The target is a helix-turn-helix domain-containing protein from Alphaproteobacteria. The site is a mostly helical surface formed by stretches near both ends of the chain, and the binder is a nanobody of 122 residues.

Target sequence: MNIAEIFAANLRAVRVARGISQAKLANSAGLNTKYVGRLERGRQSPALTTVAAIADALSIEPAEFIAHDPSRVIKLASST

Starting nanobody: QVQLVESGGGLVQAGGSLRLSCAASGSDFIINIMGWYRQAPGKQRELVAVIFSGGSTVYADSVEGRSTISSDNAKNTVYLQLSSLKPEDTAVYYCNAKAESGSDTKDVTEYWGQGTQVTVSS

Predicted starting complex, target first:
């Protein structure tokens, strides 16, 4: 998997585990909803500033979104 | 709507095993994450194990190495095998599912089962 696909998979896993819509995530991160959709499908690589905005909105360190460790990122999202 | 039906709880001796089942039924939803949480008397509900639709699994540290979560995607059913059970595993075990709607908004809804009691005697 390339890094854009890793980011996409981690983002979707965290968002769904947190129980939030793409629209709500986009609003929290100051992003367009269709752009979040493209990111989650691996169709677009995020800028580093976009990764930072998403990580901040979800209270997860940016590095977690680019690590190929799906069990870890789901565990982080599933805890309080 | 999704409905969750749990089974397999009961009384077991320490060192024993149990298999919990949770079947999801309903329409027009894609279930992304299923699994179990547990709550012992006087404690907060805690994660036990979850399985993501891609097959990734997560276990709480307290049950890692003693539990296996698996799924039958054709039946929307997950199983939790608990082994080497200890008295501290005594709790109500709740099935949980997170489902993403098929709509453009991708809303996520969380569902809980009624719970099944697991009691481990010393």
């Amino acid at each position: 998997m390339n890094i854009a696909e890793i980011f996409a998979a981690n983002l979707r896993a965290v968002r769904v585990a947190r129980g939030i819509s793409q629209a709500k995530l986009a609003n929290s991160a100051g992003l367009n909803t269709k752009y979040v959709g493209r990111l989650e499908r691996g169709r677009q690589s995020p800028a580093l500033t976009t990764v930072a905005a998403i990580a901040d909105a979800l209270s997860i360190e940016p590095a977690e979104f680019i690590a190929h460790d799906p069990s870890r990122v789901i565990k982080l999202a599933s805890s309080t | 709507q999704v409905q969750l039906v749990e089974s397999g709880g009961g009384l077991v001796q320490a060192g024993g095993s149990l298999r919990l089942s949770c079947a999801a039924s309903g329409s027009d939803f894609i279930i992304n994450i299923m699994g179990w949480y547990r709550q012992a008397p006087g404690k907060q509900r805690e994660l036990v194990a979850v399985i993501f639709s891609g097959g990734s699994t997560v276990y709480a540290d307290s049950v890692e190495g003693r539990s296996t979560i698996s799924s039958d995607n054709a039946k929307n059913t997950v199983y939790l095998q608990l082994s080497s059970l200890k008295p501290e595993d005594t709790a109500v075990y709740y099935c949980n599912a997170k489902a993403e709607s098929g709509s453009d908004t991708k809303d996520v809804t969380e569902y809980w089962g009624q719970g099944t009691q697991v009691t481990v005697s010393s």

Numbering runs sequentially along each chain, without an antibody scheme. However plausible they look, all structures and binding effects here are computed, not measured. Each variant is compared with the parent sequence, the best design up to that point.

## Tyrosine at 32

Does N32->Y undermine what the parent sequence already does well?

Prediction: No, it keeps pace. In CDR1, asparagine rests against target V16, and the larger tyrosine also reaches R12. Binder T105 picks up backbone hydrogen bonds to target Q22 and A23, but the extra contacts bring no clear advantage.

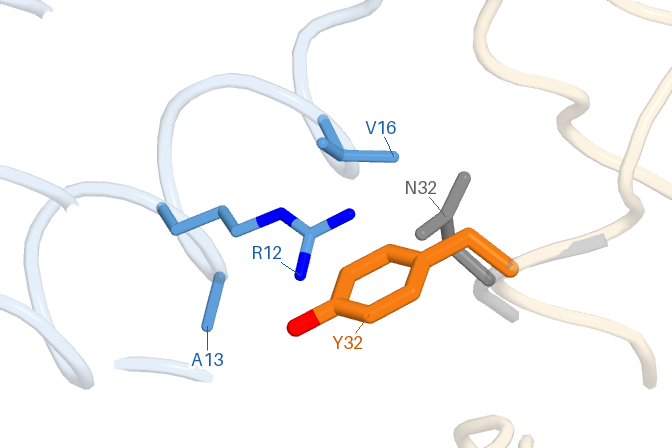
N32->Y beside target R12, A13 and V16, with the old side chain gray, the new one orange and target residues blue. Throughout, dashed lines are the polar contacts of just the one model drawn; the text goes by what most predictions agree on, which may be fewer bonds.

## Glutamine at 106

Is K106->Q expected to strengthen or weaken binding?

Prediction: Weaken it. This CDR3 lysine lies against target Q22 and makes a backbone hydrogen bond with R15. With glutamine, the binder cannot be placed reliably. The backbone bond needs no particular side chain, so the lost length or charge may be responsible.

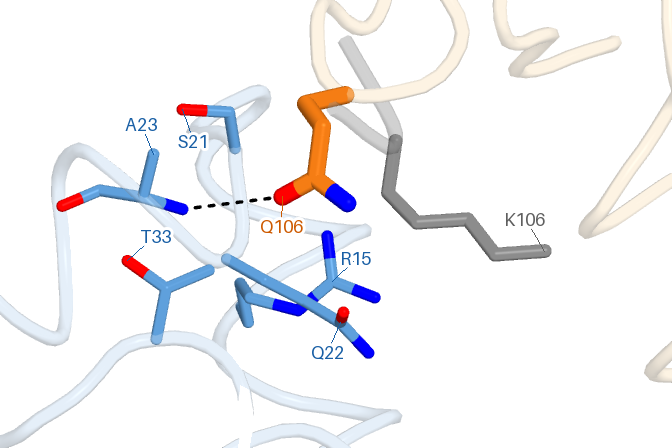
K106->Q near target R15, S21, Q22 and A23.

## Positions 32 and 59 together

Gain, loss or no change from N32->Y + Y59->R?

Prediction: No change. Tyrosine 32 again adds target R12 to its V16 contact. In CDR2, arginine 59 only grazes target K75, as the tyrosine did, so its charge probably has little to act on.

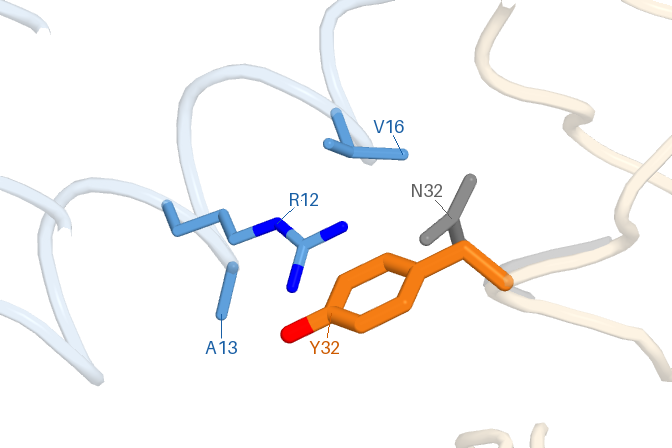
N32->Y in the double variant, with target R12, A13 and V16.

## Phenylalanine at 59

Could Y59->F give the binder a tighter hold?

Prediction: No, the hold stays similar. A glancing contact with target K75 becomes a backbone hydrogen bond. The tyrosine hydroxyl appears dispensable.

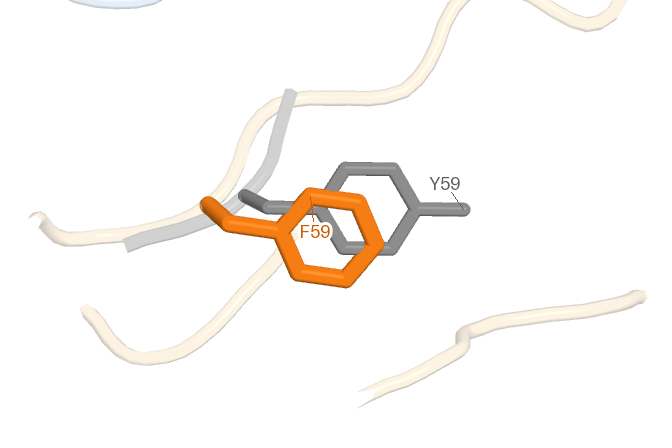
Y59->F, with no target residue close enough to draw.

## Leucine at 100

Plainly, does E100->L help or harm binding?

Prediction: It harms. This CDR3 glutamate touches target V16 and forms salt bridges with R12 and R15, despite the like charge of E40 nearby. Leucine cannot pair with arginines, which likely explains why no dependable binding arrangement emerges.

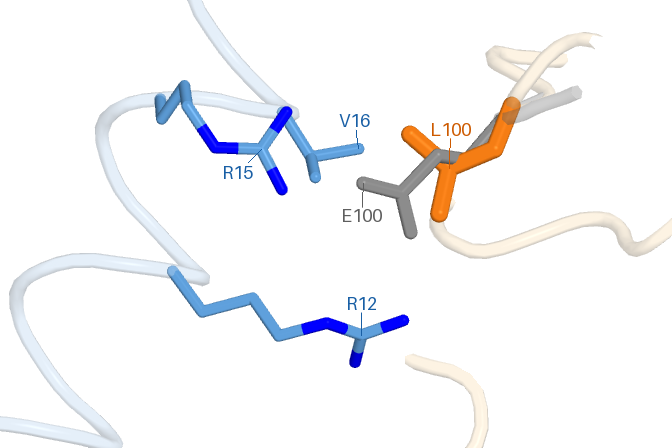
E100->L laid onto the parent's pose, with target R12, R15 and V16.

## Methionine at 108

Does V108->M undermine the parent's interface?

Prediction: Yes, it does. The CDR3 valine nestles against target V16, G19 and I20, while the methionine variant has no trustworthy fit. A longer, more flexible side chain may be hard to accommodate here.

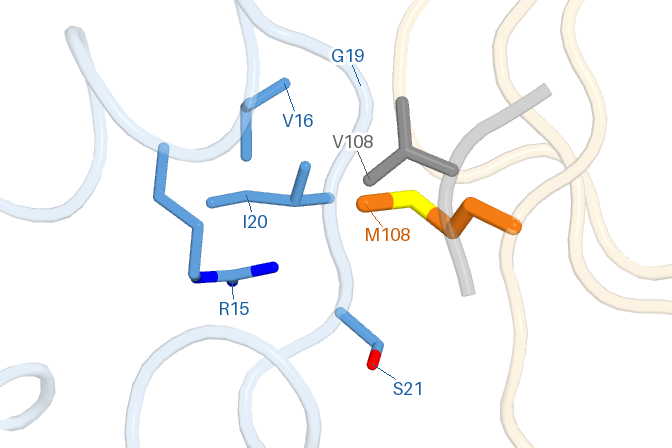
V108->M beside target V16, G19 and I20.

## Alanine at 108

Should V108->A strengthen or weaken binding?

Prediction: Weaken it. The binder's placement is again uncertain. Alanine probably covers too little of target V16, G19 and I20. With methionine also falling short, the patch seems to suit valine's size and branched shape.

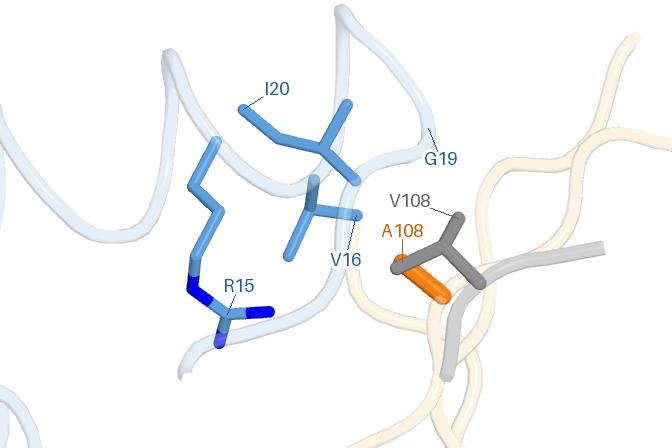
V108->A beside target V16, G19 and I20.

## Aspartate at 59

Is Y59->D a gain, a loss or no change?

Prediction: No change. The faint contact with target K75 becomes a backbone hydrogen bond, as with phenylalanine, but no salt bridge forms. Such different side chains faring alike suggests that they contribute little directly.

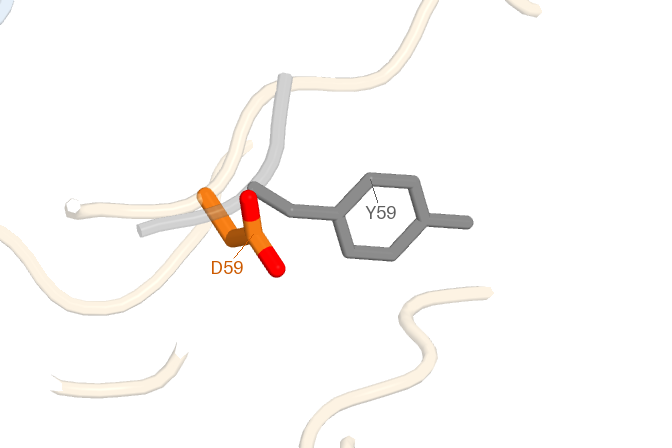
Y59->D, with no target residue near enough to show.

## Tryptophan at 56

Could S56->W tighten the binder's grip?

Prediction: No, the grip stays similar. This CDR2 serine only brushes target P70 and S71, whereas tryptophan lies against both. There is evidently room for bulk, but no apparent reward.

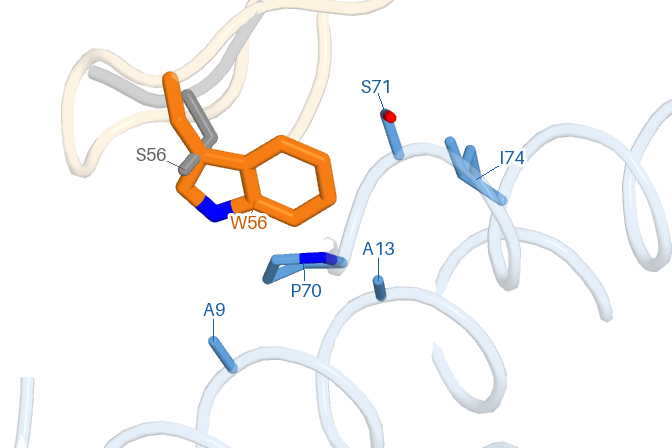
S56->W with the old binder laid onto the new pose, near target P70, S71 and I74.

## Alanine at 58

Put simply, does V58->A help or harm?

Prediction: It helps greatly. In CDR2, valine touches target S71, I74 and K75, and alanine keeps only the last two. Elsewhere, binder Y37 gains a hydrogen bond to the backbone of target S78, V50 meets S78 and L47 meets S79, while binder I33 and V108 leave target V16.

The smaller side chain may let the nanobody settle differently against this helix, bringing its framework into play. V58->A enters the parent sequence.

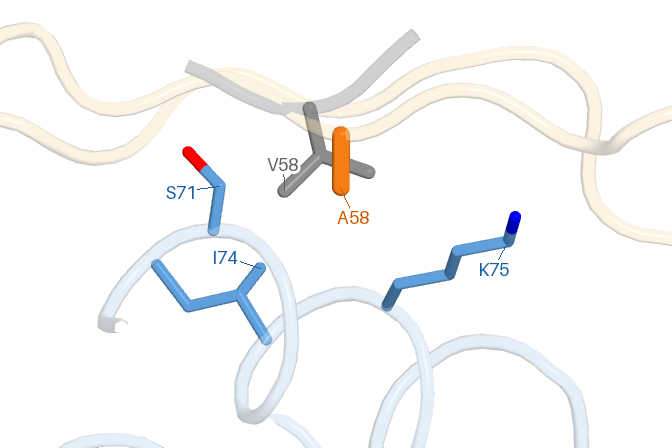
V58->A against target S71, I74 and K75.

## Arginine at 106

Does K106->R undermine what the new parent does well?

Prediction: No, it keeps pace. Arginine preserves the backbone hydrogen bond with target R15 and the contact with Q22, and binder V108 returns to target V16. Alongside the glutamine result, this suggests a preference for a long, positive side chain.

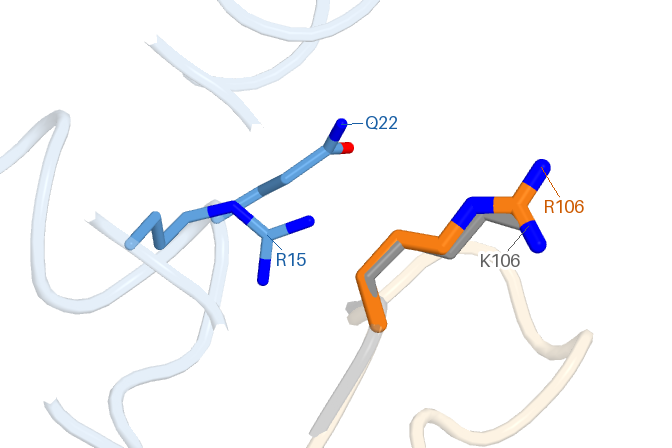
K106->R with target R15 and Q22.

## Methionine at 98

Will K98->M strengthen or weaken modelled binding?

Prediction: Weaken it severely. This CDR3 lysine sits against target A17 and G19 and hydrogen bonds to the A17 backbone. Methionine is similar in shape but lacks the charged donor at the tip, a plausible reason why no credible complex is found.

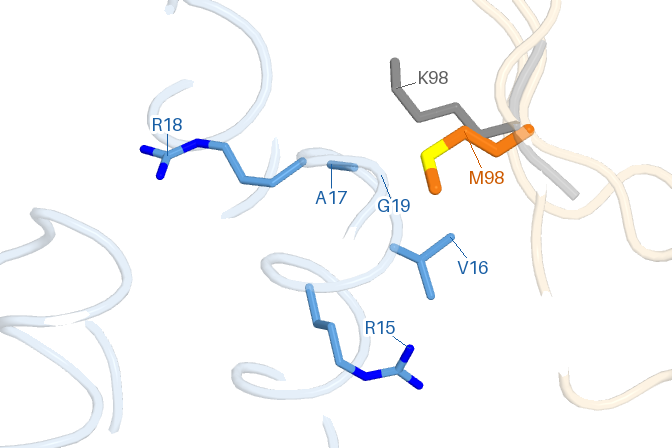
K98->M laid onto the parent's pose, near target V16, A17 and G19.

## Lysine at 100

Gain, loss or no change from E100->K?

Prediction: A large loss. Lysine might suit target E40, but it replaces the salt bridges to R12 and R15 with a like charge, and the binder finds no convincing position. The two arginines seem to matter more than the nearby acid.

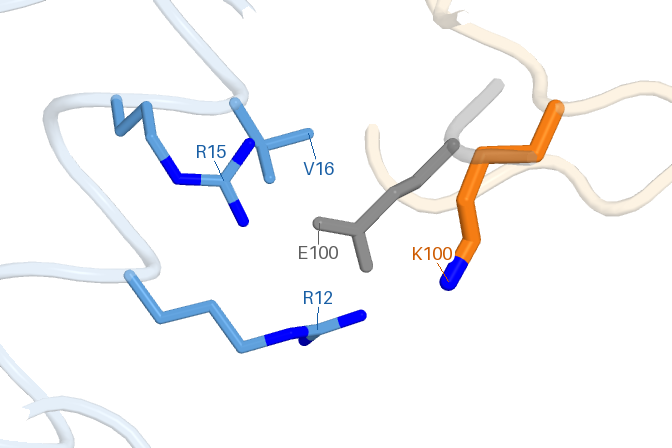
E100->K laid onto the parent's pose, with target R12, R15 and V16.

## Prolines at 56 and 57

Could S56->P + T57->P give a tighter hold?

Prediction: Yes, a tighter hold. Serine 56 only skims target P70 and I74, whereas proline rests on P70. Position 57 keeps its backbone hydrogen bond to target S71. Binder I33, A58 and V108 gain contacts with target I74, S71 and V16 respectively, while binder L47, V50 and A58 lose those with S79, S78 and I74.

Prolines restrict the backbone and may hold CDR2 in a useful shape, though neither can be credited separately. Both join the parent sequence.

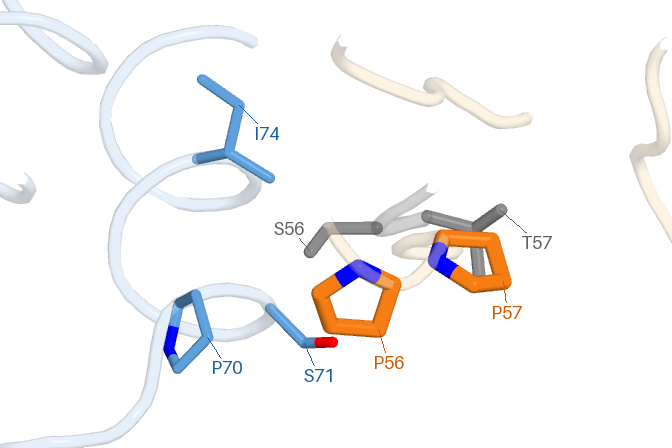
S56->P + T57->P beside target P70, S71 and I74.

## Glycine at 59

In plain terms, does Y59->G help or harm?

Prediction: It harms. The backbone hydrogen bond that tyrosine now makes with target K75 fades to a light touch. Binder V50 regains target S78, but binder I33 loses target I74 and T105 loses its backbone bond to Q22. Since earlier replacements here were tolerated, glycine's flexibility may be the problem.

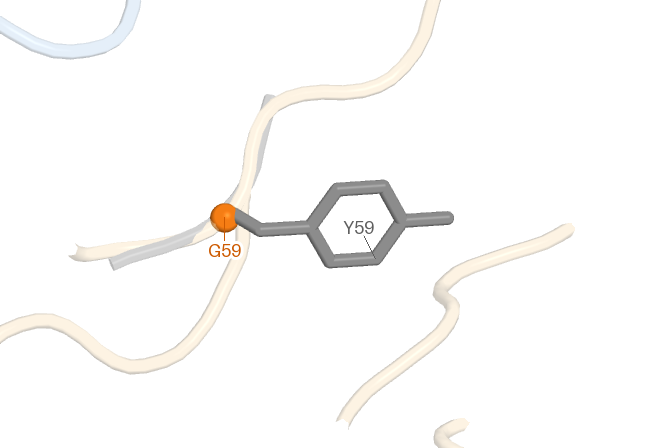
Y59->G, with no target residue close enough to draw.

## Positions 33 and 100 together

Does I33->F + E100->L undermine the parent's interface?

Prediction: Yes, badly. In CDR1, isoleucine touches target A17 and I74, but phenylalanine keeps only A17. Leucine 100 rests on target V16 without the two salt bridges. A few contacts appear elsewhere, while the binder's backbone bonds to target K75 and Q22 disappear.

E100->L was damaging alone in an earlier parent, so it is the likelier cause. The share due to phenylalanine is unknown.

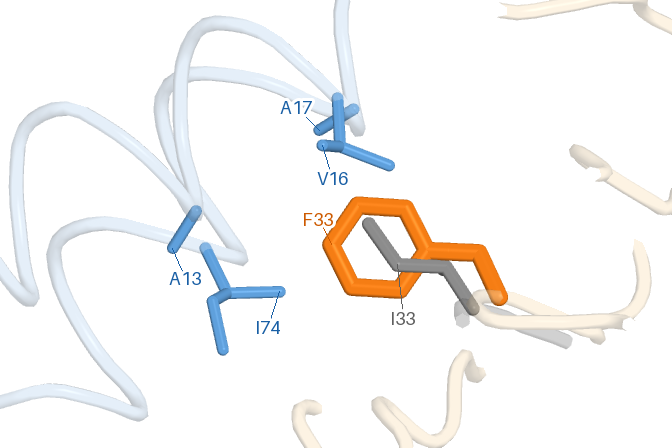
I33->F in the double variant, with target A13, V16, A17 and I74.

## Tyrosine at 33

Is I33->Y expected to strengthen or weaken binding?

Prediction: Strengthen it. Tyrosine keeps isoleucine's contacts with target A17 and I74 and adds a hydrogen bond to S78. Binder L47 and F52 gain target K75 and R12 respectively, while binder N32 leaves target V16. A ring with a polar tip seems well suited to this greasy patch bordered by a serine. The substitution is kept.

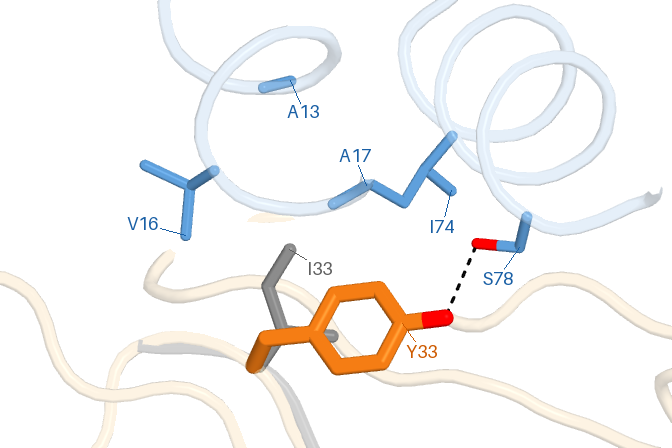
I33->Y among target A13, V16, A17, I74 and S78.

## What this target wants

The best design carries I33->Y + S56->P + T57->P + V58->A. It has a confidently modelled interface and is predicted to bind far better than the starting nanobody.

Final sequence: QVQLVESGGGLVQAGGSLRLSCAASGSDFIINYMGWYRQAPGKQRELVAVIFSGGPPAYADSVEGRSTISSDNAKNTVYLQLSSLKPEDTAVYYCNAKAESGSDTKDVTEYWGQGTQVTVSS

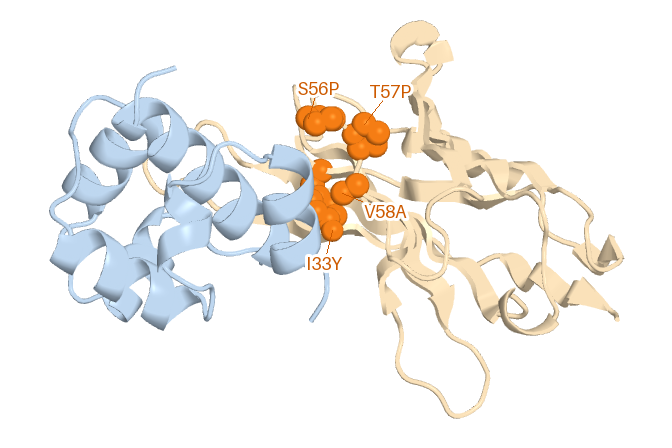
The final complex, with the target pale blue, the binder pale orange and the substituted side chains as orange spheres.

In CDR3, the predictions favor an acid at 100 facing target R12 and R15, a lysine at 98 bonding to the A17 backbone, lysine or arginine at 106 beside Q22, and valine at 108 against V16 and G19.

Along the target helix carrying P70 to S78, they favor a small side chain at binder position 58, the proline pair at 56 and 57, and a tyrosine at 33 that spans target A17 and I74 while bonding to S78. Binder F52 adds hydrophobic packing, Y37 bonds to the target S78 backbone and D61 pairs with target K75, though no variant tests these three.

The predictions argue against removing the charges at binder positions 98, 100 or 106, reversing the one at 100, resizing 108 or putting glycine at 59. Extra bulk at 32 or 56 adds contacts with no predicted gain in binding.